Researcher: The site on this ACT domain-containing protein mixes greasy side chains, charged ones and exposed backbone, across a helix and the neighbouring strand. How does a nanobody cover the nonpolar parts while satisfying the polar groups beside them?

The target is: MTPKIAGLLTATGHQITVRTSSGGMRVAAIWQVLMPVARDIECVRIVTNSERGFEDMTISFSETIPGSLNAVLRQFEKMTWVATAQLC

The starting nanobody is: QVQLVESGGALVQPGGSLRLSCAASGFIDSIYLVRWYRQAPGKEREWVAGMAVIDGSTSYEDSVKGRFTISRDDARNTVYLQMNSLKPEDTAVYYCNVLRSRNYWGQGTQVTVSS

The predicted pose of the binder on its target:
Amino acid sequence: MTPKIAGLLTATGHQITVRTSSGGMRVAAIWQVLMPVARDIECVRIVTNSERGFEDMTISFSETIPGSLNAVLRQFEKMTWVATAQLC
Amino acid sequence: QVQLVESGGALVQPGGSLRLSCAASGFIDSIYLVRWYRQAPGKEREWVAGMAVIDGSTSYEDSVKGRFTISRDDARNTVYLQMNSLKPEDTAVYYCNVLRSRNYWGQGTQVTVSS
Repeated sequence: MTPKIAGLLTATGHQITVRTSSGGMRVAAIWQVLMPVARDIECVRIVTNSERGFEDMTISFSETIPGSLNAVLRQFEKMTWVATAQLC
Repeated sequence: QVQLVESGGALVQPGGSLRLSCAASGFIDSIYLVRWYRQAPGKEREWVAGMAVIDGSTSYEDSVKGRFTISRDDARNTVYLQMNSLKPEDTAVYYCNVLRSRNYWGQGTQVTVSS
């Protein structure tokens, strides 16, 4: 199997995107949720959309962590300042 | 780019202590996570410790918990790994890692624990 998809976009789809309103992201709280899985974090990207008034943090994980990500997602979903949290 | 230089690796007797340093230079804004990994000969690289930059919270691999401590000095842009009660199984090349938008790795420093 060629690794074309795995090399550019993870074929495993192990990413969480946390969306907040502009200025509403609590980065320290995000990292407290992430520390139990800190070993497996590969990439973090923050994207700001000033026109539509939101900020996204996307955390990419290694493919070795399927079960823990649902627990991480549920922690983000409980936070009142999080507009959406999605596992991709 | 971020450049990382580890130092402090040495030959030490079992039960001894050693402090590793990782000096960061280049564009170091927005570092989220600092980690230490190690790789013993013939083995896969394994995670040792991590620290979130924003609040200093830490986590450790079970076999080093209570013996190793990750810390940092913001003024010097340097991360440390204090290793106490060293055992022969701690023998490895130790790598510093920082997570900004992606991973940045140092070239490693050798720690040898031998009587």

Modeller: Structures and outcomes here all come from computation, not from experiment. Numbering runs sequentially along each chain, without an antibody scheme. At the start, the binder's CDR1 and CDR2 lie against the target helix carrying Trp31 and Met35, while CDR3 reaches the target's Ile41, just before the strand. Each mutant is compared with the parent, the best design up to that point.

Researcher: In the model, does Ala52Ser tighten or loosen the complex?

Modeller: It loosens the predicted complex greatly. Ala52, in CDR2, rests against the target's Trp31 and Met35, whereas the serine mutant cannot be placed reliably. Serine is scarcely larger, so the likely cost is a hydroxyl in nonpolar surroundings.

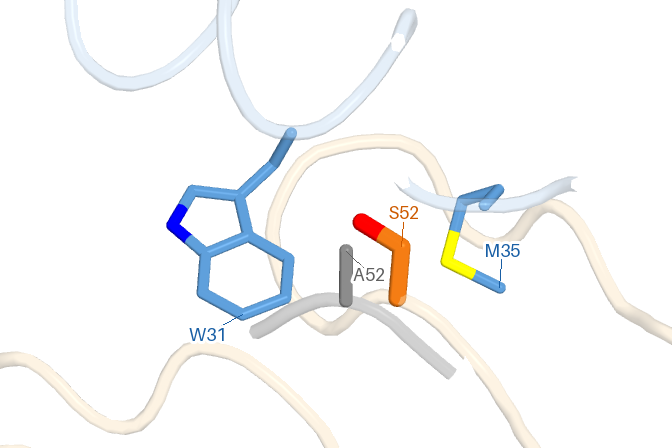
Ala52Ser beside the target's Trp31 and Met35, with the old side chain gray, the new one orange and target residues blue. Dashes in these pictures mark polar contacts in a single prediction; the text follows the consensus of the predictions, so the two can differ.

Researcher: How is binding affected by Ala52Tyr?

Modeller: Very negatively, the prediction says. No dependable arrangement emerges, perhaps because a ring cannot fit where alanine's methyl meets Trp31 and Met35. Taken with serine, this suggests a position for something both small and nonpolar.

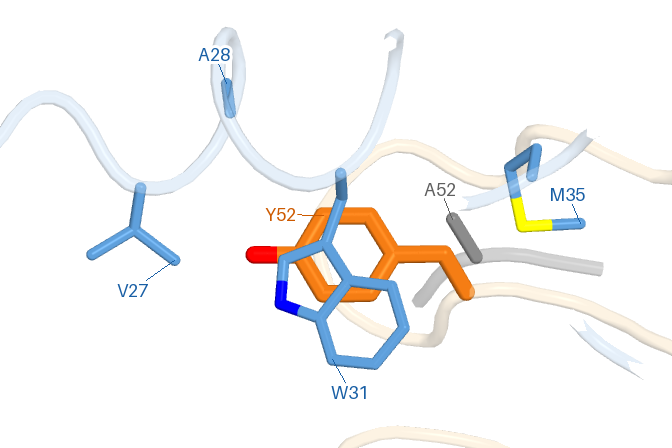
Ala52Tyr with the target's Val27, Ala28, Trp31 and Met35.

Researcher: Say we engineer Leu99Phe into the binder. Gain, loss or no real change?

Modeller: A large predicted loss. Leu99, in CDR3, leans on the target's Ile41, and with phenylalanine the model finds no convincing complex. Both are hydrophobic, so I suspect the broader, rigid ring is the wrong shape.

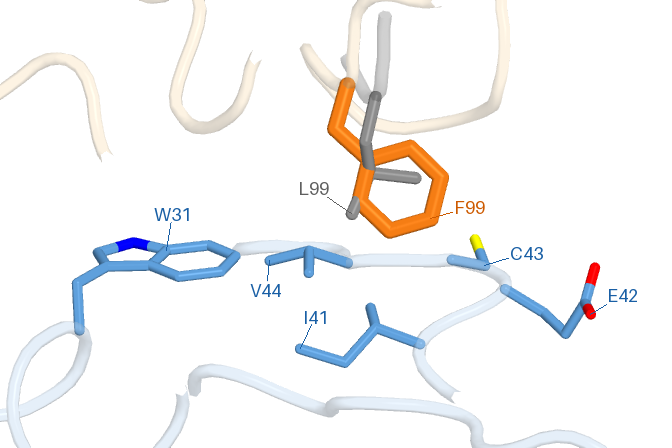
Leu99Phe with the target's Trp31, Ile41, Glu42, Cys43 and Val44.

Researcher: Does binding survive Leu33Gln intact?

Modeller: No, it is expected to weaken sharply. Leu33, in CDR1, nestles against the target's Trp31, Met35 and Ala38, while the mutant's placement is uncertain. An amide there would probably give up water without finding good hydrogen-bond partners.

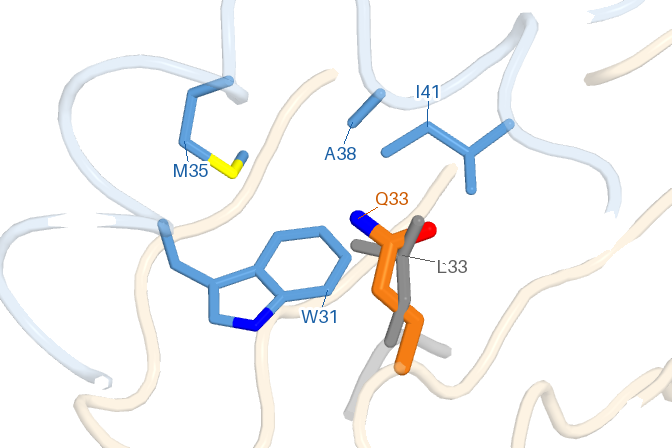
Leu33Gln with the target's Trp31, Met35, Ala38 and Ile41.

Researcher: How does the Asn103Gln mutant stack up against the parent?

Modeller: Far ahead on predicted binding. Asn103, in CDR3, only grazes the target's Ile41 and Glu42, but glutamine settles against Glu42. Its extra methylene plausibly supplies the missing reach while keeping a neutral amide. This mutant becomes the parent.

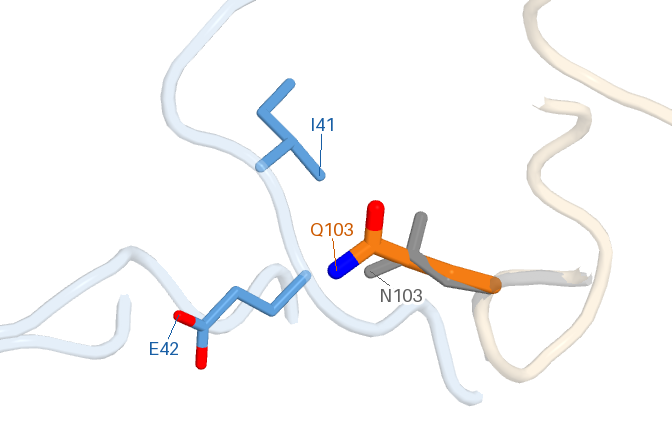
Asn103Gln with the target's Ile41 and Glu42.

Researcher: Is Gln103Arg harmful or helpful?

Modeller: Very harmful, going by the model. Glutamine's contact with Glu42 gives way to a complex with no trustworthy geometry. A positive charge near a glutamate looks attractive on paper, but arginine may be too long or bulky for a spot that asparagine hardly reaches. Gln103 stays.

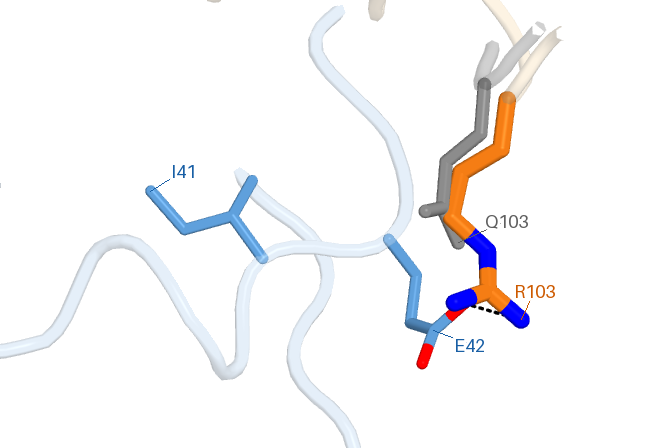
Gln103Arg with the target's Ile41 and Glu42.

Researcher: Does Leu33Phe tighten or loosen the modelled complex?

Modeller: It loosens it considerably in the prediction. Phenylalanine touches the same target residues as the parent's leucine: Trp31, Met35, Ala38 and Ile41. Elsewhere, the binder's Ser57 gains a hydrogen bond to the target's Gln32, but its Leu99 loses the target's Val44. The ring may nudge the binder off its seat. With glutamine also faring badly, both shape and nonpolar character seem to matter.

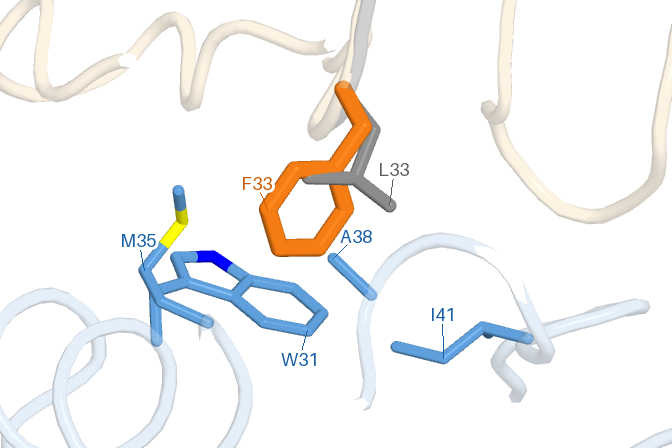
Leu33Phe with the target's Trp31, Met35, Ala38 and Ile41.

Researcher: What does Arg35Ile do to binding?

Modeller: It hurts badly, by the computation. The binder's Arg35, in CDR1, hydrogen-bonds to the backbone of the target's Ala38 and Ile41, where the helix ends and turns into a loop. The mutant has no credible placement, presumably because isoleucine's side chain cannot donate those bonds.

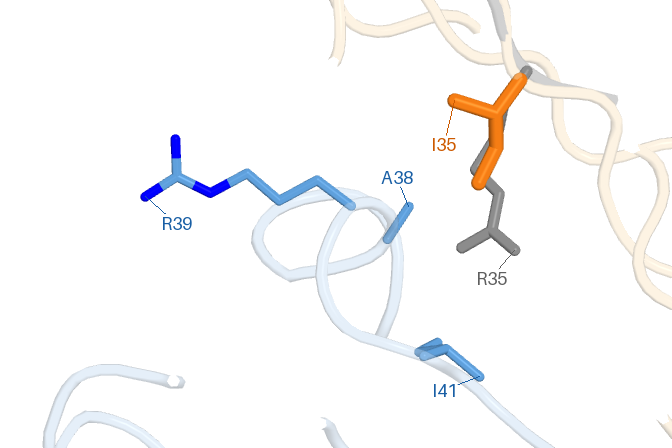
Arg35Ile laid onto the parent's pose, with the target's Ala38, Arg39 and Ile41.

Researcher: Say we put in Arg35Phe. Gain, loss or no real change?

Modeller: A heavy predicted loss. The model cannot settle on a complex. Phenylalanine fills more space than isoleucine, but it likewise offers nothing to replace arginine's hydrogen bonds to the target backbone.

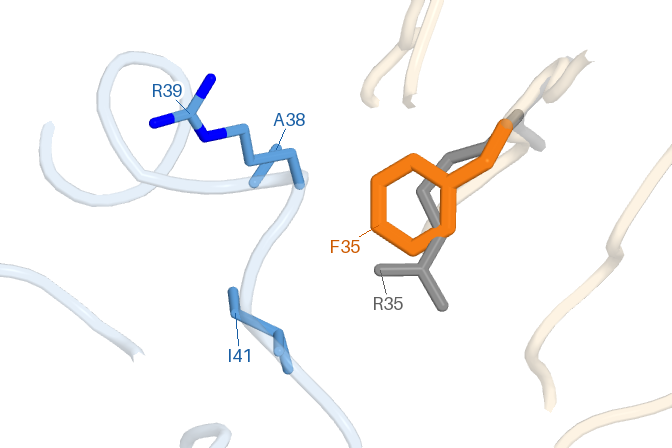
Arg35Phe laid onto the parent's pose, with the target's Ala38, Arg39 and Ile41.

Researcher: Does binding come through Leu99Asn intact?

Modeller: No, predicted binding falls steeply. In the current parent, Leu99 lies along the target's Ile41, Glu42, Cys43 and Val44, whereas the mutant's position is unresolved. Asparagine is branched like leucine but polar. Given the phenylalanine result, this stretch appears to prefer a medium-sized aliphatic side chain.

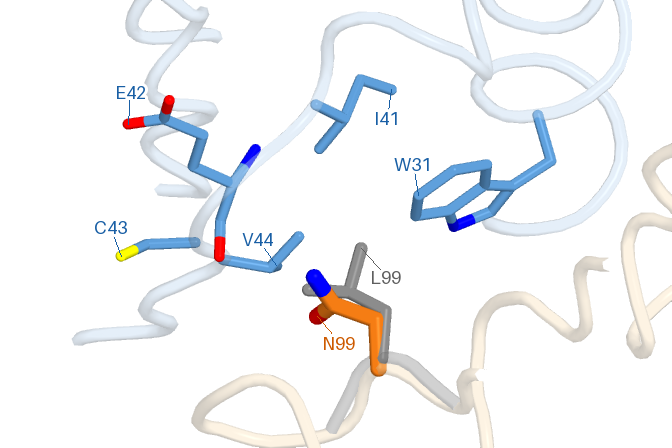
Leu99Asn laid onto the parent's pose, with the target's Trp31, Ile41, Glu42, Cys43 and Val44.

Researcher: Where does Tyr32His stand against the parent?

Modeller: Ahead of it in predicted binding. At this CDR1 position, histidine keeps tyrosine's contacts with the target's Trp31 and Val44. The binder's Ala52 and Ile54 also regain contact with Trp31, which they make in the starting model but not in the parent's. A smaller side chain may let CDR2 close in on the tryptophan. The new parent carries His32 and Gln103.

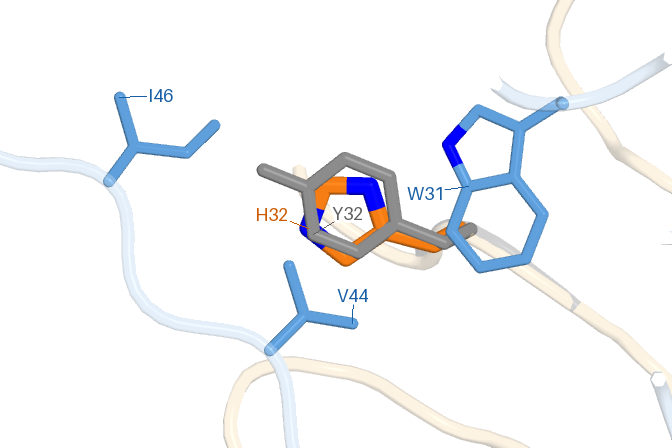
Tyr32His with the target's Trp31, Val44 and Ile46.

Researcher: Is Ile54Val a harm or a help?

Modeller: Neither, apparently, as predicted binding is about the same. Valine at this CDR2 position still meets the target's Val27, Ala28 and Trp31, and the binder's Asp55 picks up a contact with Ala28. Isoleucine's extra carbon seems dispensable, but with no clear gain the parent keeps Ile54.

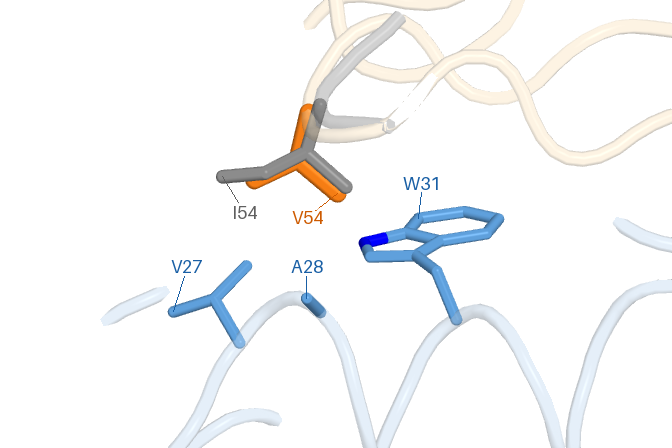
Ile54Val with the target's Val27, Ala28 and Trp31.

Researcher: In the model, does Ile54Lys make the complex tighter or looser?

Modeller: Looser, it predicts. Lysine retains Val27 and Ala28 but loses Trp31. The binder's Asp55 touches Ala28, just as in the valine mutant, so that hardly explains the difference. More likely, a flexible, charged chain covers the tryptophan less well than a compact, branched one.

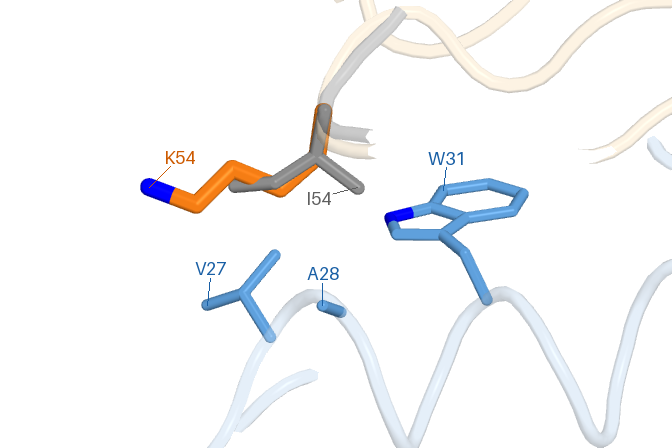
Ile54Lys with the target's Val27, Ala28 and Trp31.

Researcher: How is binding affected by Met51Phe?

Modeller: Negatively, according to the model. Old and new side chains at this CDR2 position both just brush the target's Met35. However, the binder's Ala52 loses the target's Trp31, and its Leu99 loses Glu42. The effect therefore looks indirect, perhaps from the ring altering how the loop sits.

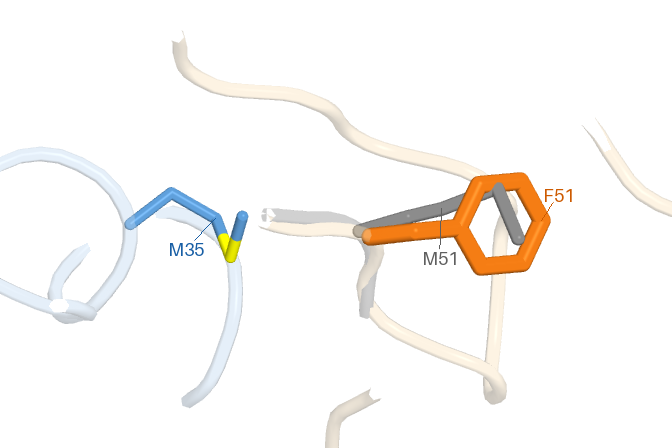
Met51Phe with the target's Met35.

Researcher: Suppose the binder carries Arg35Trp. Gain, loss or no real change?

Modeller: A major predicted loss. Arginine's bonds to the backbone of Ala38 and Ile41 give way to no reliable complex. Tryptophan does have an NH, but on a rigid ring. Like isoleucine and phenylalanine, it lacks the flexible reach and charged, donor-rich tip that probably suit the carbonyls at a helix end.

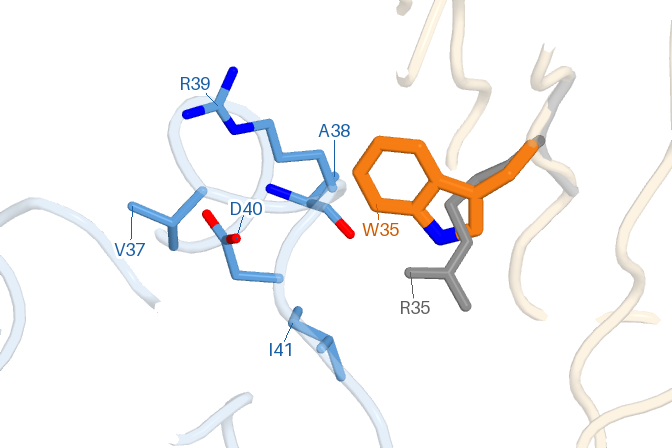
Arg35Trp laid onto the parent's pose, with the target's Val37, Ala38, Arg39, Asp40 and Ile41.

Researcher: Does binding survive His32Asn?

Modeller: Yes, essentially intact in the prediction. Asparagine keeps the target's Trp31 but not Val44, and the binder's Leu99 loses Glu42. The contacts don't explain why those losses cost so little. A ring seems optional here, which fits the idea that histidine's advantage over tyrosine is its smaller size. The parent keeps His32.

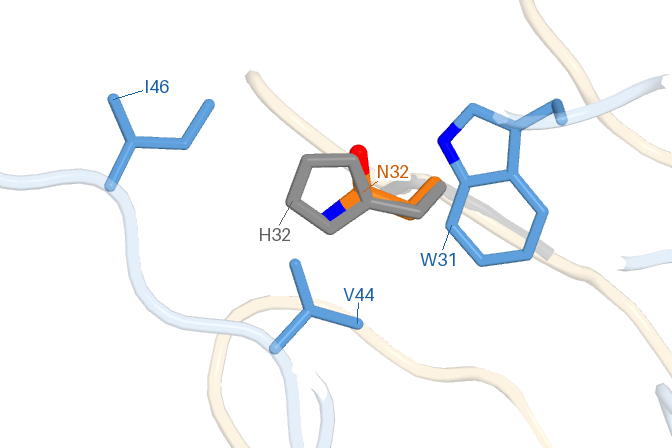
His32Asn with the target's Trp31, Val44 and Ile46.

Researcher: How does Ile54Tyr compare with the parent?

Modeller: It is far behind on computed binding. Tyrosine touches Val27 and Ala28 but loses Trp31, and a new contact between the binder's Leu33 and the target's Ile41 does not compensate. Isoleucine and valine both reach the tryptophan, while lysine and tyrosine do not. That pattern points to a need for a compact hydrophobe, though it doesn't say why tyrosine fares worse than lysine.

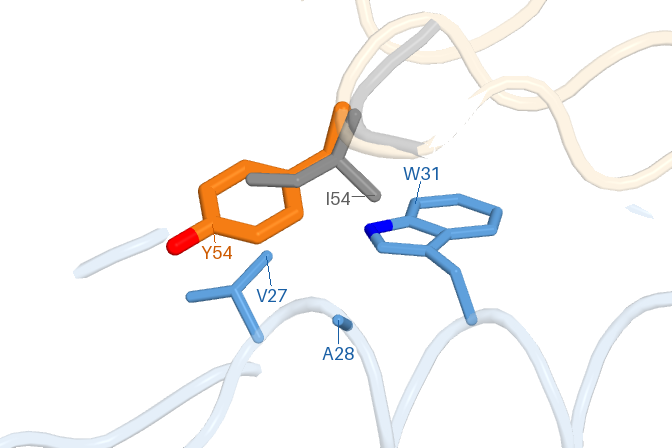
Ile54Tyr with the target's Val27, Ala28 and Trp31.

Researcher: Which design comes out best overall?

Modeller: The one combining Tyr32His and Asn103Gln. Its predicted binding is far better than the starting nanobody's, although the modelled interface is only moderately certain.

Its sequence is: QVQLVESGGALVQPGGSLRLSCAASGFIDSIHLVRWYRQAPGKEREWVAGMAVIDGSTSYEDSVKGRFTISRDDARNTVYLQMNSLKPEDTAVYYCNVLRSRQYWGQGTQVTVSS

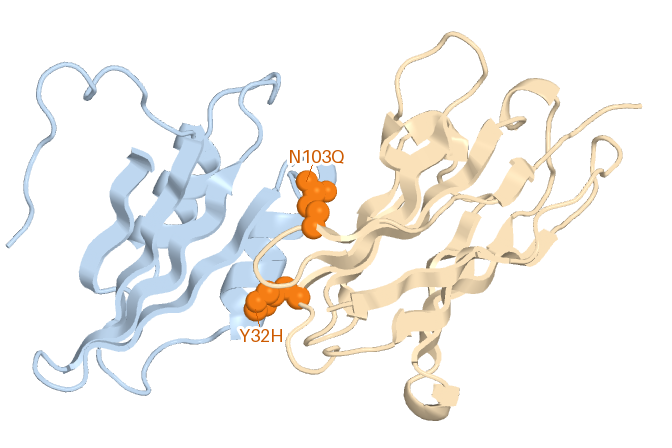
The whole final complex, with the target pale blue, the binder pale orange and the side chains changed from the start as orange spheres.

Researcher: So what does this target want from a binder?

Modeller: The predictions favor closely fitting nonpolar side chains around the target's Trp31 and Met35: alanine at binder position 52, leucine at 33, and isoleucine or valine at 54. At 32, they prefer something smaller than tyrosine, with histidine and asparagine about level. Along the target's strand they favor leucine at 99, and glutamine at 103 against Glu42.

The key polar anchor appears to be the binder's Arg35, bonding to the backbone of the target's Ala38 and Ile41. The final model also has the binder's Tyr37 and Trp47 meeting the target's Arg39, Asp55 bonding to Gln32, Ser59 bonding to the backbone of Met35, and Ser101 pairing backbone to backbone with Val44, though no mutant tests these.

The predictions argue against aromatic rings at binder positions 33, 51, 52, 54 and 99, polar replacements at 33, 52, 54 and 99, hydrophobic substitutes for Arg35, and arginine at 103 despite the nearby negative charge.